# Editing a nanobody against a peptidylprolyl isomerase

A lone glutamate borders a cluster of aromatic and aliphatic side chains at this site on the target, a peptidylprolyl isomerase from Metatheria.

Target sequence: MGVEIETISPGDGRTFPKKGQTCVVHYTGMLQNGKKFDSSRDRNKPFRFKIGRQEVIKGFEDGTAQMSLGQRAKLTCTPDVAYGATGHPGVIPANATLIFDVELLRSCRSQPDVHKPGPSPPAAGDPASSSLLTWN

Starting nanobody (VHH) binder: QVQLVESGGGLVQPGGSLRLSCVDSRSTLFLYNVNWYRQAPGKERELVAALSLYGDTYYADSVKGRFTISRDNAKNTVYLQMRDLKPEDTAVYYCNLKGILRKDDGPWGQGTQVTVSS

Co-folded model of the target and the binder:
Amino acid sequence: MGVEIETISPGDGRTFPKKGQTCVVHYTGMLQNGKKFDSSRDRNKPFRFKIGRQEVIKGFEDGTAQMSLGQRAKLTCTPDVAYGATGHPGVIPANATLIFDVELLRSCRSQPDVHKPGPSPPAAGDPASSSLLTWN
Amino acid sequence: QVQLVESGGGLVQPGGSLRLSCVDSRSTLFLYNVNWYRQAPGKERELVAALSLYGDTYYADSVKGRFTISRDNAKNTVYLQMRDLKPEDTAVYYCNLKGILRKDDGPWGQGTQVTVSS
């Protein structure tokens, strides 16, 4: 597998993203030399993508799919699950291994405004709480 | 639907200057790297300049020192300042908001024609 996962903070260990669900994450992406190339935390806006739809690079998708709700993890993506020999000119060199610090905040149905409840267990009790993954 | 609209092209003499603009109606510039491509007749589209989320720039060797890419996120606008234009810069120029993490190719607009001729 071209993505390696190292837990920084555990999740609930039971609520995992399912194909077609929207994952809501915070992430910071870095090159191996430590240079940041992207961060949702710097924008103060969580990043959303639908898992199983190839919307993001393979290593990020495959790594996030193995994370449970609330988990924060370091994903190490080898070039074959990232940008390969082509890279992304001006940002990602050819044959680059990428490192992502990812926190899985929510996963829910493909409904953009589903902030109110998911099924159990809810992540928090306030009105802005995210929906939970068990929604199918 | 979201559309990128390029403008600022035209006919200019060698040595002249143009500033191309690209407007993104969805206000999503902050999510993407910003790129300018060009395509001359009979040739493939080539990357001319790129600007990362953190201000890093890339320029093709053929335009280094003459072109400057920039953006204004408040105006949802990307610019390509072109100076000391040469006949070989003649092409249709396209902006593109290619995501770093996202694999989706953003939509391509119609582009803006730049013609450098005496």
């Amino acid at each position: 597998m071209g993505v390696e996962i190292e837990t920084i903070s555990p999740g609930d260990g039971r609520t995992f993203p399912k194909k077609g669900q929207t994952c809501v994450v915070h992430y910071t992406g870095m090159l191996q030399n430590g240079k940041k190339f992207d961060s949702s935390r710097d924008r103060n806006k969580p990043f959303r993508f639908k898992i199983g739809r190839q919307e993001v690079i393979k290593g990020f998708e495959d790594g996030t799919a193995q994370m449970s709700l609330g988990q924060r993890a370091k994903l190490t993506c080898t070039p074959d699950v990232a940008y390969g020999a082509t890279g992304h000119p001006g940002v990602i060199p050819a044959n680059a291994t990428l490192i992502f610090d990812v926190e899985l905040l929510r996963s829910c149905r493909s409904q953009p405004d589903v902030h109110k409840p998911g099924p159990s267990p809810p992540a928090a009790g306030d009105p802005a709480s995210s929906s939970l993954l068990t929604w199918n | 639907q979201v559309q990128l609209v390029e403008s600022g092209g035209g006919l200019v003499q060698p040595g002249g200057s143009l500033r191309l603009s690209c407007v993104d109606s969805r206000s999503t510039l902050f999510l993407y790297n910003v790129n300018w491509y060009r395509q001359a007749p009979g040739k493939e589209r080539e990357l001319v300049a790129a600007l990362s989320l953190y201000g890093d720039t890339y320029y093709a060797d053929s335009v280094k020192g003459r072109f400057t890419i920039s953006r204004d996120n408040a105006k949802n606008t990307v610019y390509l300042q072109m100076r000391d234009l040469k006949p070989e810069d003649t092409a249709v120029y396209y902006c593109n908001l290619k995501g770093i993490l996202r694999k989706d190719d953003g939509p391509w607009g119609q582009g803006t024609q730049v013609t450098v001729s005496s």

Every structure and binding outcome here comes from computation, and none from experiment. Numbering runs sequentially along each chain, without an antibody scheme. Each variant edits the binder and is compared with the running best, initially the starting design.

## 1. Positions 35 and 102

The edits are N to H at position 35 (CDR1) and R to V at position 102 (CDR3). N35 has no stable contact, while R102 lies against target F47, hydrogen-bonds to the R48 backbone and forms a salt bridge with that glutamate, E55.

The pair is predicted to be harmless, and the running best stays. V102 keeps only F47, while H35 meets target H88, possibly offsetting the lost polar contacts.

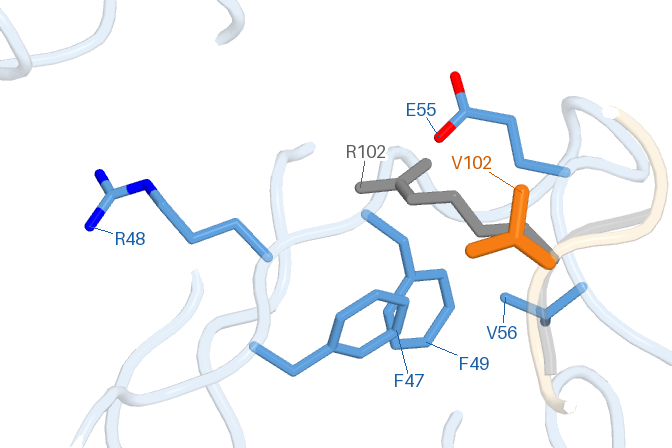
R to V at position 102, with the old side chain gray, the new one orange, and target residues including F47, R48 and E55 blue. Here and below, any dashes link polar atoms that lie close in one sampled model; only those that persist from model to model count as bonds in the text.

## 2. Positions 53 and 102

This variant combines L to I at position 53 (CDR2) with R to D at position 102. L53 grazes target F37 and D38, and R102 pairs with target E55.

Predicted binding is weaker, and no reliable pose emerges. Aspartate may repel E55, though its effect is not isolated.

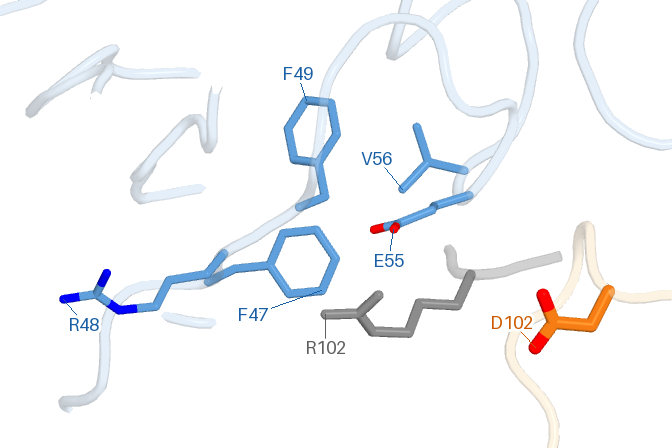
R to D at position 102, overlaid on the earlier pose near target F47 and E55.

## 3. Position 30

The edit is F to W at position 30, a CDR1 residue without lasting target contact.

Predicted binding is essentially unchanged, so F30 stays. The larger ring also finds no partner, which probably explains the indifference.

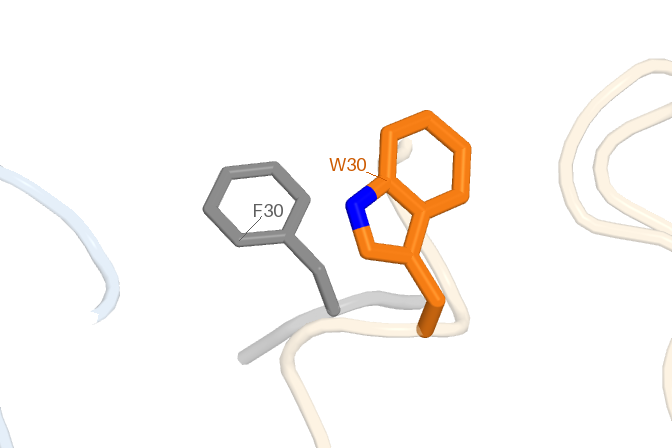
F to W at position 30, with no target residue near enough to draw.

## 4. Positions 54 and 103

Y to L at position 54 (CDR2) accompanies K to D at position 103 (CDR3). Y54 touches target K36 and F37 and hydrogen-bonds to D42. K103 lies along target E55, V56 and I57, bonding backbone to backbone with E55.

The combination is predicted to be harmful and yields no dependable pose. Losing the ring or placing an acid beside E55 could each contribute.

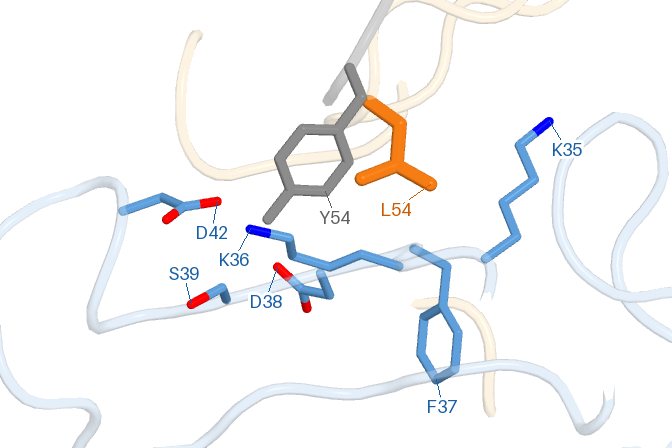
Y to L at position 54, overlaid on the earlier pose near target K36, F37 and D42.

## 5. Position 102

R to Q at position 102 alone replaces the binder's link to target F47, R48 and E55.

Predicted binding weakens, and the placement is uncertain. Neutral glutamine cannot form the salt bridge, a plausible cost. The earlier valine may have escaped through hydrophobic contact or help from binder H35.

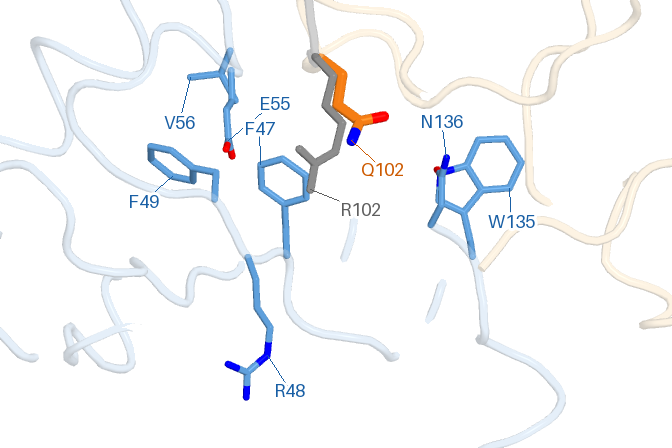
R to Q at position 102, near target F47, E55 and W135.

## 6. Positions 33 and 101

Here N to D at position 33 (CDR1) joins L to I at position 101 (CDR3). N33 brushes target V91. L101 nestles among target Y27, F47, V56, I57, F60 and F100, with a backbone hydrogen bond to I57.

Weaker binding is predicted, without a trustworthy pose. Isoleucine branches nearer the backbone and may fit this pocket poorly, but the new charge could also be responsible.

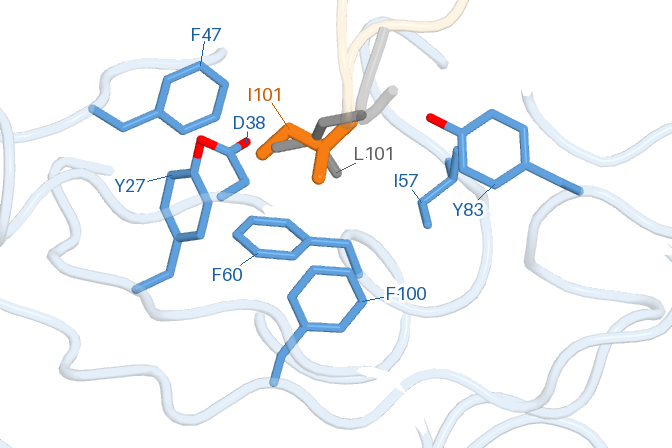
L to I at position 101, among target Y27, F47, F60 and F100.

## 7. Position 105

D to P at position 105 alters a CDR3 residue with no persistent target contact.

The edit is predicted to be helpful and enters the running best. Proline makes no steady contact either. Elsewhere, binder S52 now meets target V91, and binder Y54 leaves target K36 and hydrogen-bonds to the V91 backbone. Proline may act indirectly by restricting the loop.

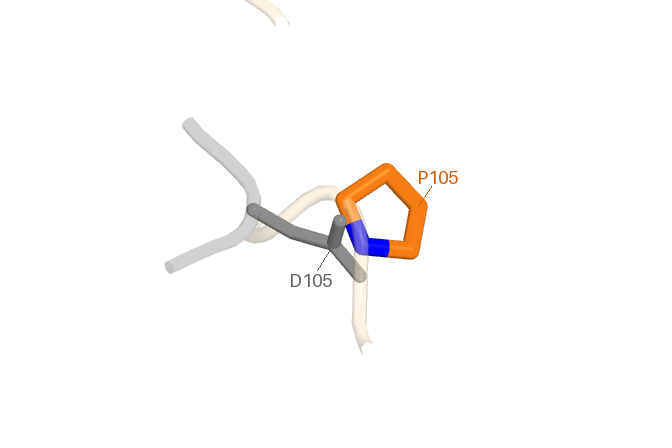
D to P at position 105, with no target residue within drawing range.

## 8. Position 53

L to E at position 53 puts a charge where leucine now rests against target F37 and D38.

Predicted binding is weaker. E53 forms a salt bridge with target R43 but sits near the like-charged D38. Binder Y54 and I100 gain contacts, while binder N33 and S52 lose theirs. Repulsion and these losses may outweigh the gains.

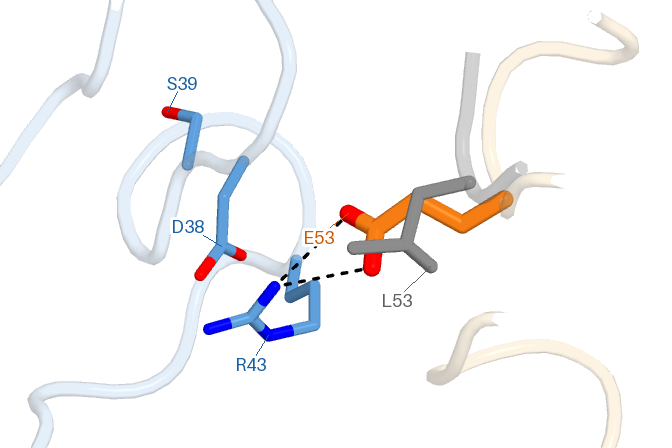
L to E at position 53, beside target D38, S39 and R43.

## 9. Positions 101 and 102

L to S at position 101 and R to M at position 102 replace the pocket-filling leucine and the partner of target E55.

Predicted binding is far weaker, with no credible pose. Small, polar serine probably leaves the pocket unfilled, and methionine cannot form a salt bridge. Their shares of the loss are unknown.

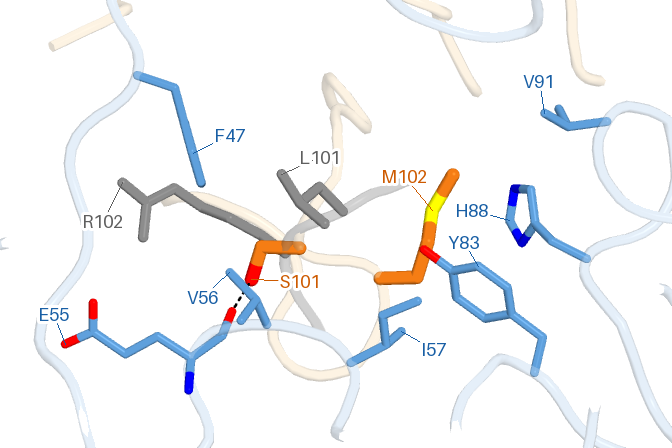
L to S at position 101 and R to M at position 102, near target F47, E55 and I57.

## 10. Positions 54 and 100

The edits are Y to K at position 54 and I to A at position 100 (CDR3). Y54 contacts target K35, F37 and the V91 backbone. I100 fits against target F37, Y83, H88, V91 and I92.

Together they are predicted to be harmful. K54 touches only K35. A100 has backbone hydrogen bonds to target D38 and Y83 but presses only against F37 and I92. Reduced hydrophobic contact at either position is a likely cause.

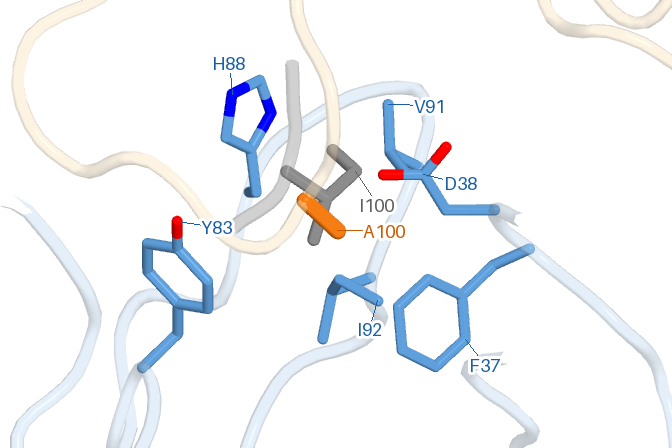
I to A at position 100, among target F37, Y83, V91 and I92.

## 11. Positions 53 and 99

L to P at position 53 comes with G to L at position 99 (CDR3). L53 leans on target F37 and D38, while G99 has no regular partner.

Predicted binding is stronger, and both edits carry forward. P53 gives up its contacts, and L99 reaches target F47. In a shifted pose, binder Y54 returns to target K36 and D42, and the binder's R102 backbone bonds to target Y83. Covering F47 may help, but neither edit is tested alone.

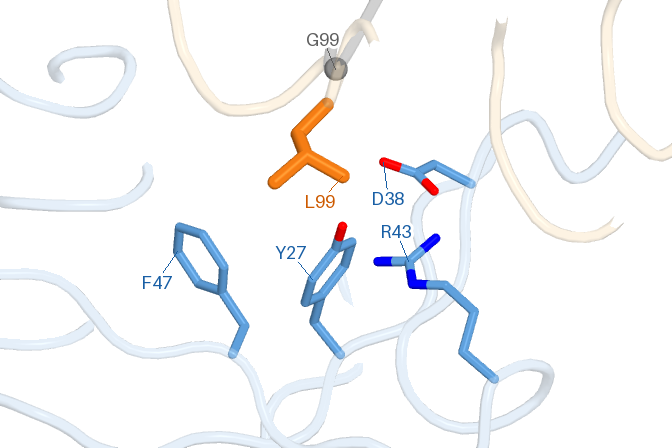
G to L at position 99, near target Y27, D38, R43 and F47.

## 12. Position 101

L to R at position 101 replaces the side chain surrounded by target Y27, F47, V56, F60 and F100.

This is predicted to be very harmful, and the binder has no convincing placement. Burying a long, charged side chain in a nonpolar pocket is probably too costly.

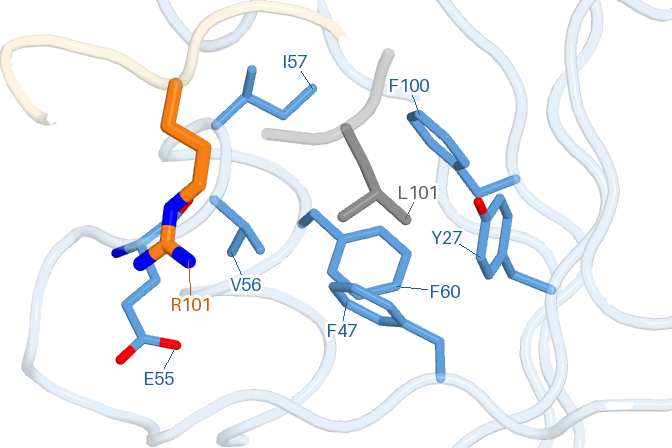
L to R at position 101, overlaid on the earlier pose among target Y27, F60 and F100.

## 13. Position 54

Y to E at position 54 removes the tyrosine that contacts target K36, F37 and D42.

Predicted binding drops. The pose moves, E54 only skims K36, and binder L31 loses a backbone hydrogen bond to target R43. Glutamate presumably cannot replace the ring against F37 or the hydroxyl beside acidic D42.

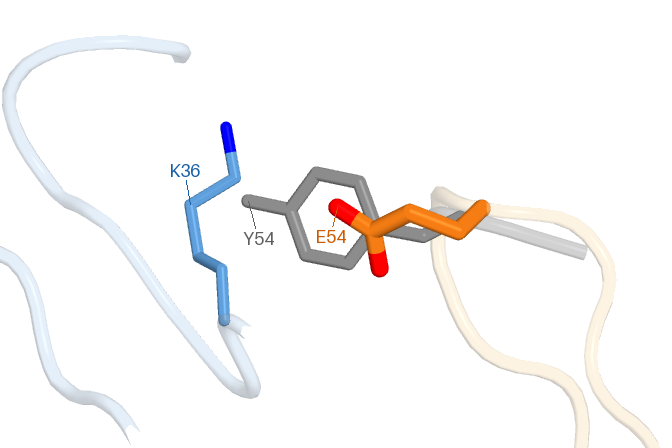
Y to E at position 54, beside target K36.

## 14. Position 102

R to N at position 102 shortens the side chain spanning target F47 and E55.

The edit is predicted to be harmful. The binder shifts, and N102 retains only the backbone bond to target Y83. Asparagine seems to supply neither arginine's charge nor the F47 contact that valine preserves.

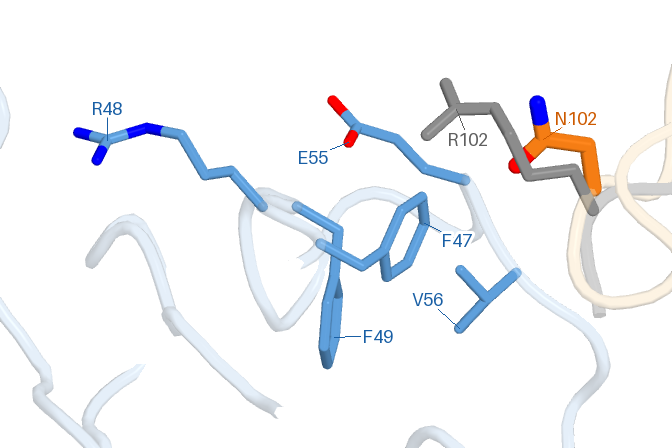
R to N at position 102, near target F47, R48 and E55.

## 15. Position 58

Y to L at position 58 changes a CDR2 residue lying over target P89 and G90.

Binding is predicted to be weaker. Leucine touches the same residues in an altered pose, so the contacts alone do not explain the loss. A flat ring may suit this loop better.

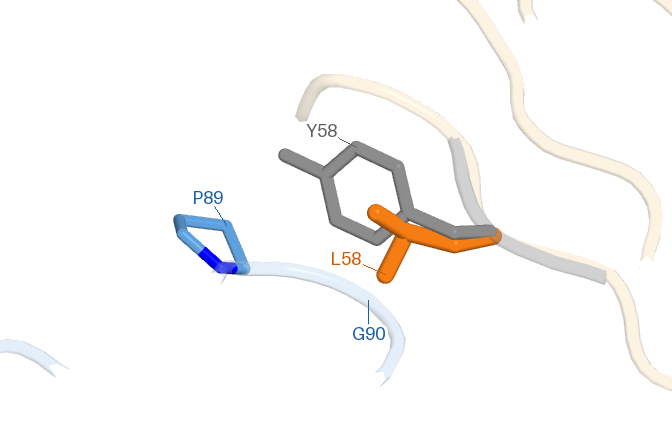
Y to L at position 58, against target P89 and G90.

## 16. Position 100

I to V at position 100 trims a side chain now touching target F37, V91 and I92.

The trim is predicted to be harmless, and the running best keeps I100. Valine holds those neighbours and the backbone bond to target Y83, though not the one to D38. It apparently provides enough hydrophobic bulk.

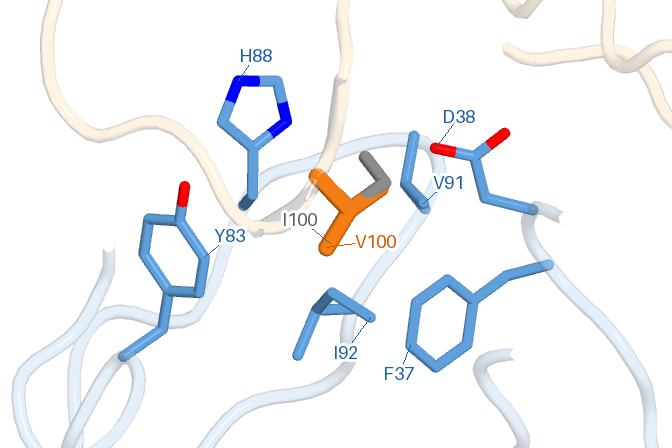
I to V at position 100, among target F37, Y83, V91 and I92.

## 17. Position 104

D to R at position 104 reverses the charge of a CDR3 residue lacking stable target contact.

Stronger binding is predicted, and the edit is kept. R104 only grazes target W135, but binder V2, S27 and L99 gain contacts with target N136. The new charge may help the target's C-terminal tail settle against the binder.

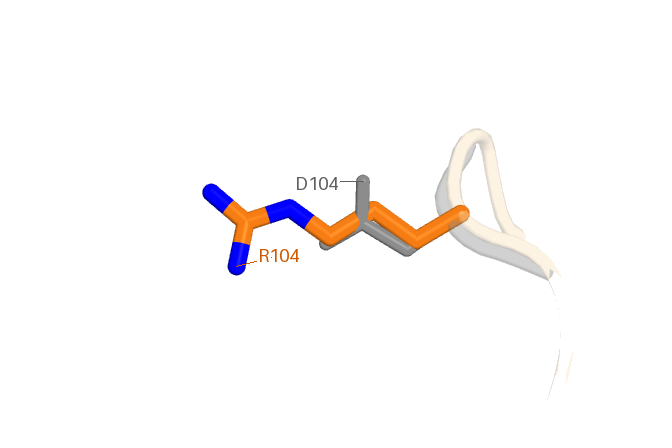
D to R at position 104, with no target residue close enough to show.

## The overall best design

Variant 17 is the overall best, with a confidently modelled interface and far stronger predicted binding than the start. It carries L to P at position 53, G to L at position 99, D to R at position 104 and D to P at position 105.

Final sequence: QVQLVESGGGLVQPGGSLRLSCVDSRSTLFLYNVNWYRQAPGKERELVAALSPYGDTYYADSVKGRFTISRDNAKNTVYLQMRDLKPEDTAVYYCNLKLILRKRPGPWGQGTQVTVSS

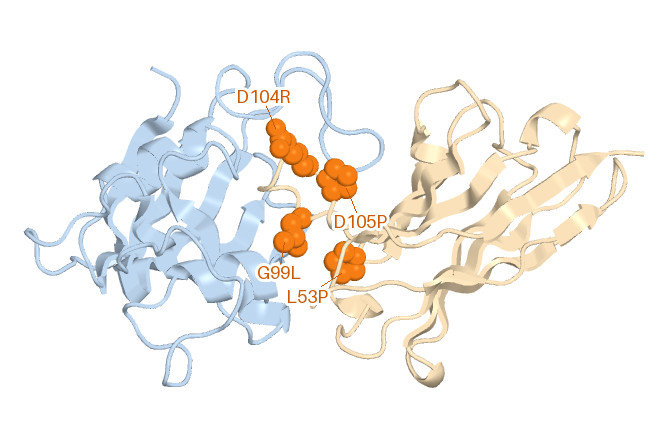
The final complex, with the target pale blue, the binder pale orange and side chains differing from the start as orange spheres.

## What this target wants

The predictions favor a hydrophobic CDR3 tip: leucine at 101 in the aromatic pocket, and isoleucine or valine at 100 against target F37, V91 and I92. Arginine suits position 102, spanning target F47 and E55, although valine is tolerated alongside binder H35. In CDR2, tyrosines are preferred at 54, by target F37 and D42, and at 58, over target P89 and G90.

Around this core, the predictions favor binder P53 and L99 as a pair, plus R104 and P105, whose benefits appear indirect. They disfavor arginine in the pocket, glutamine or asparagine at 102, glutamate at 53 or 54, and leucine at 58.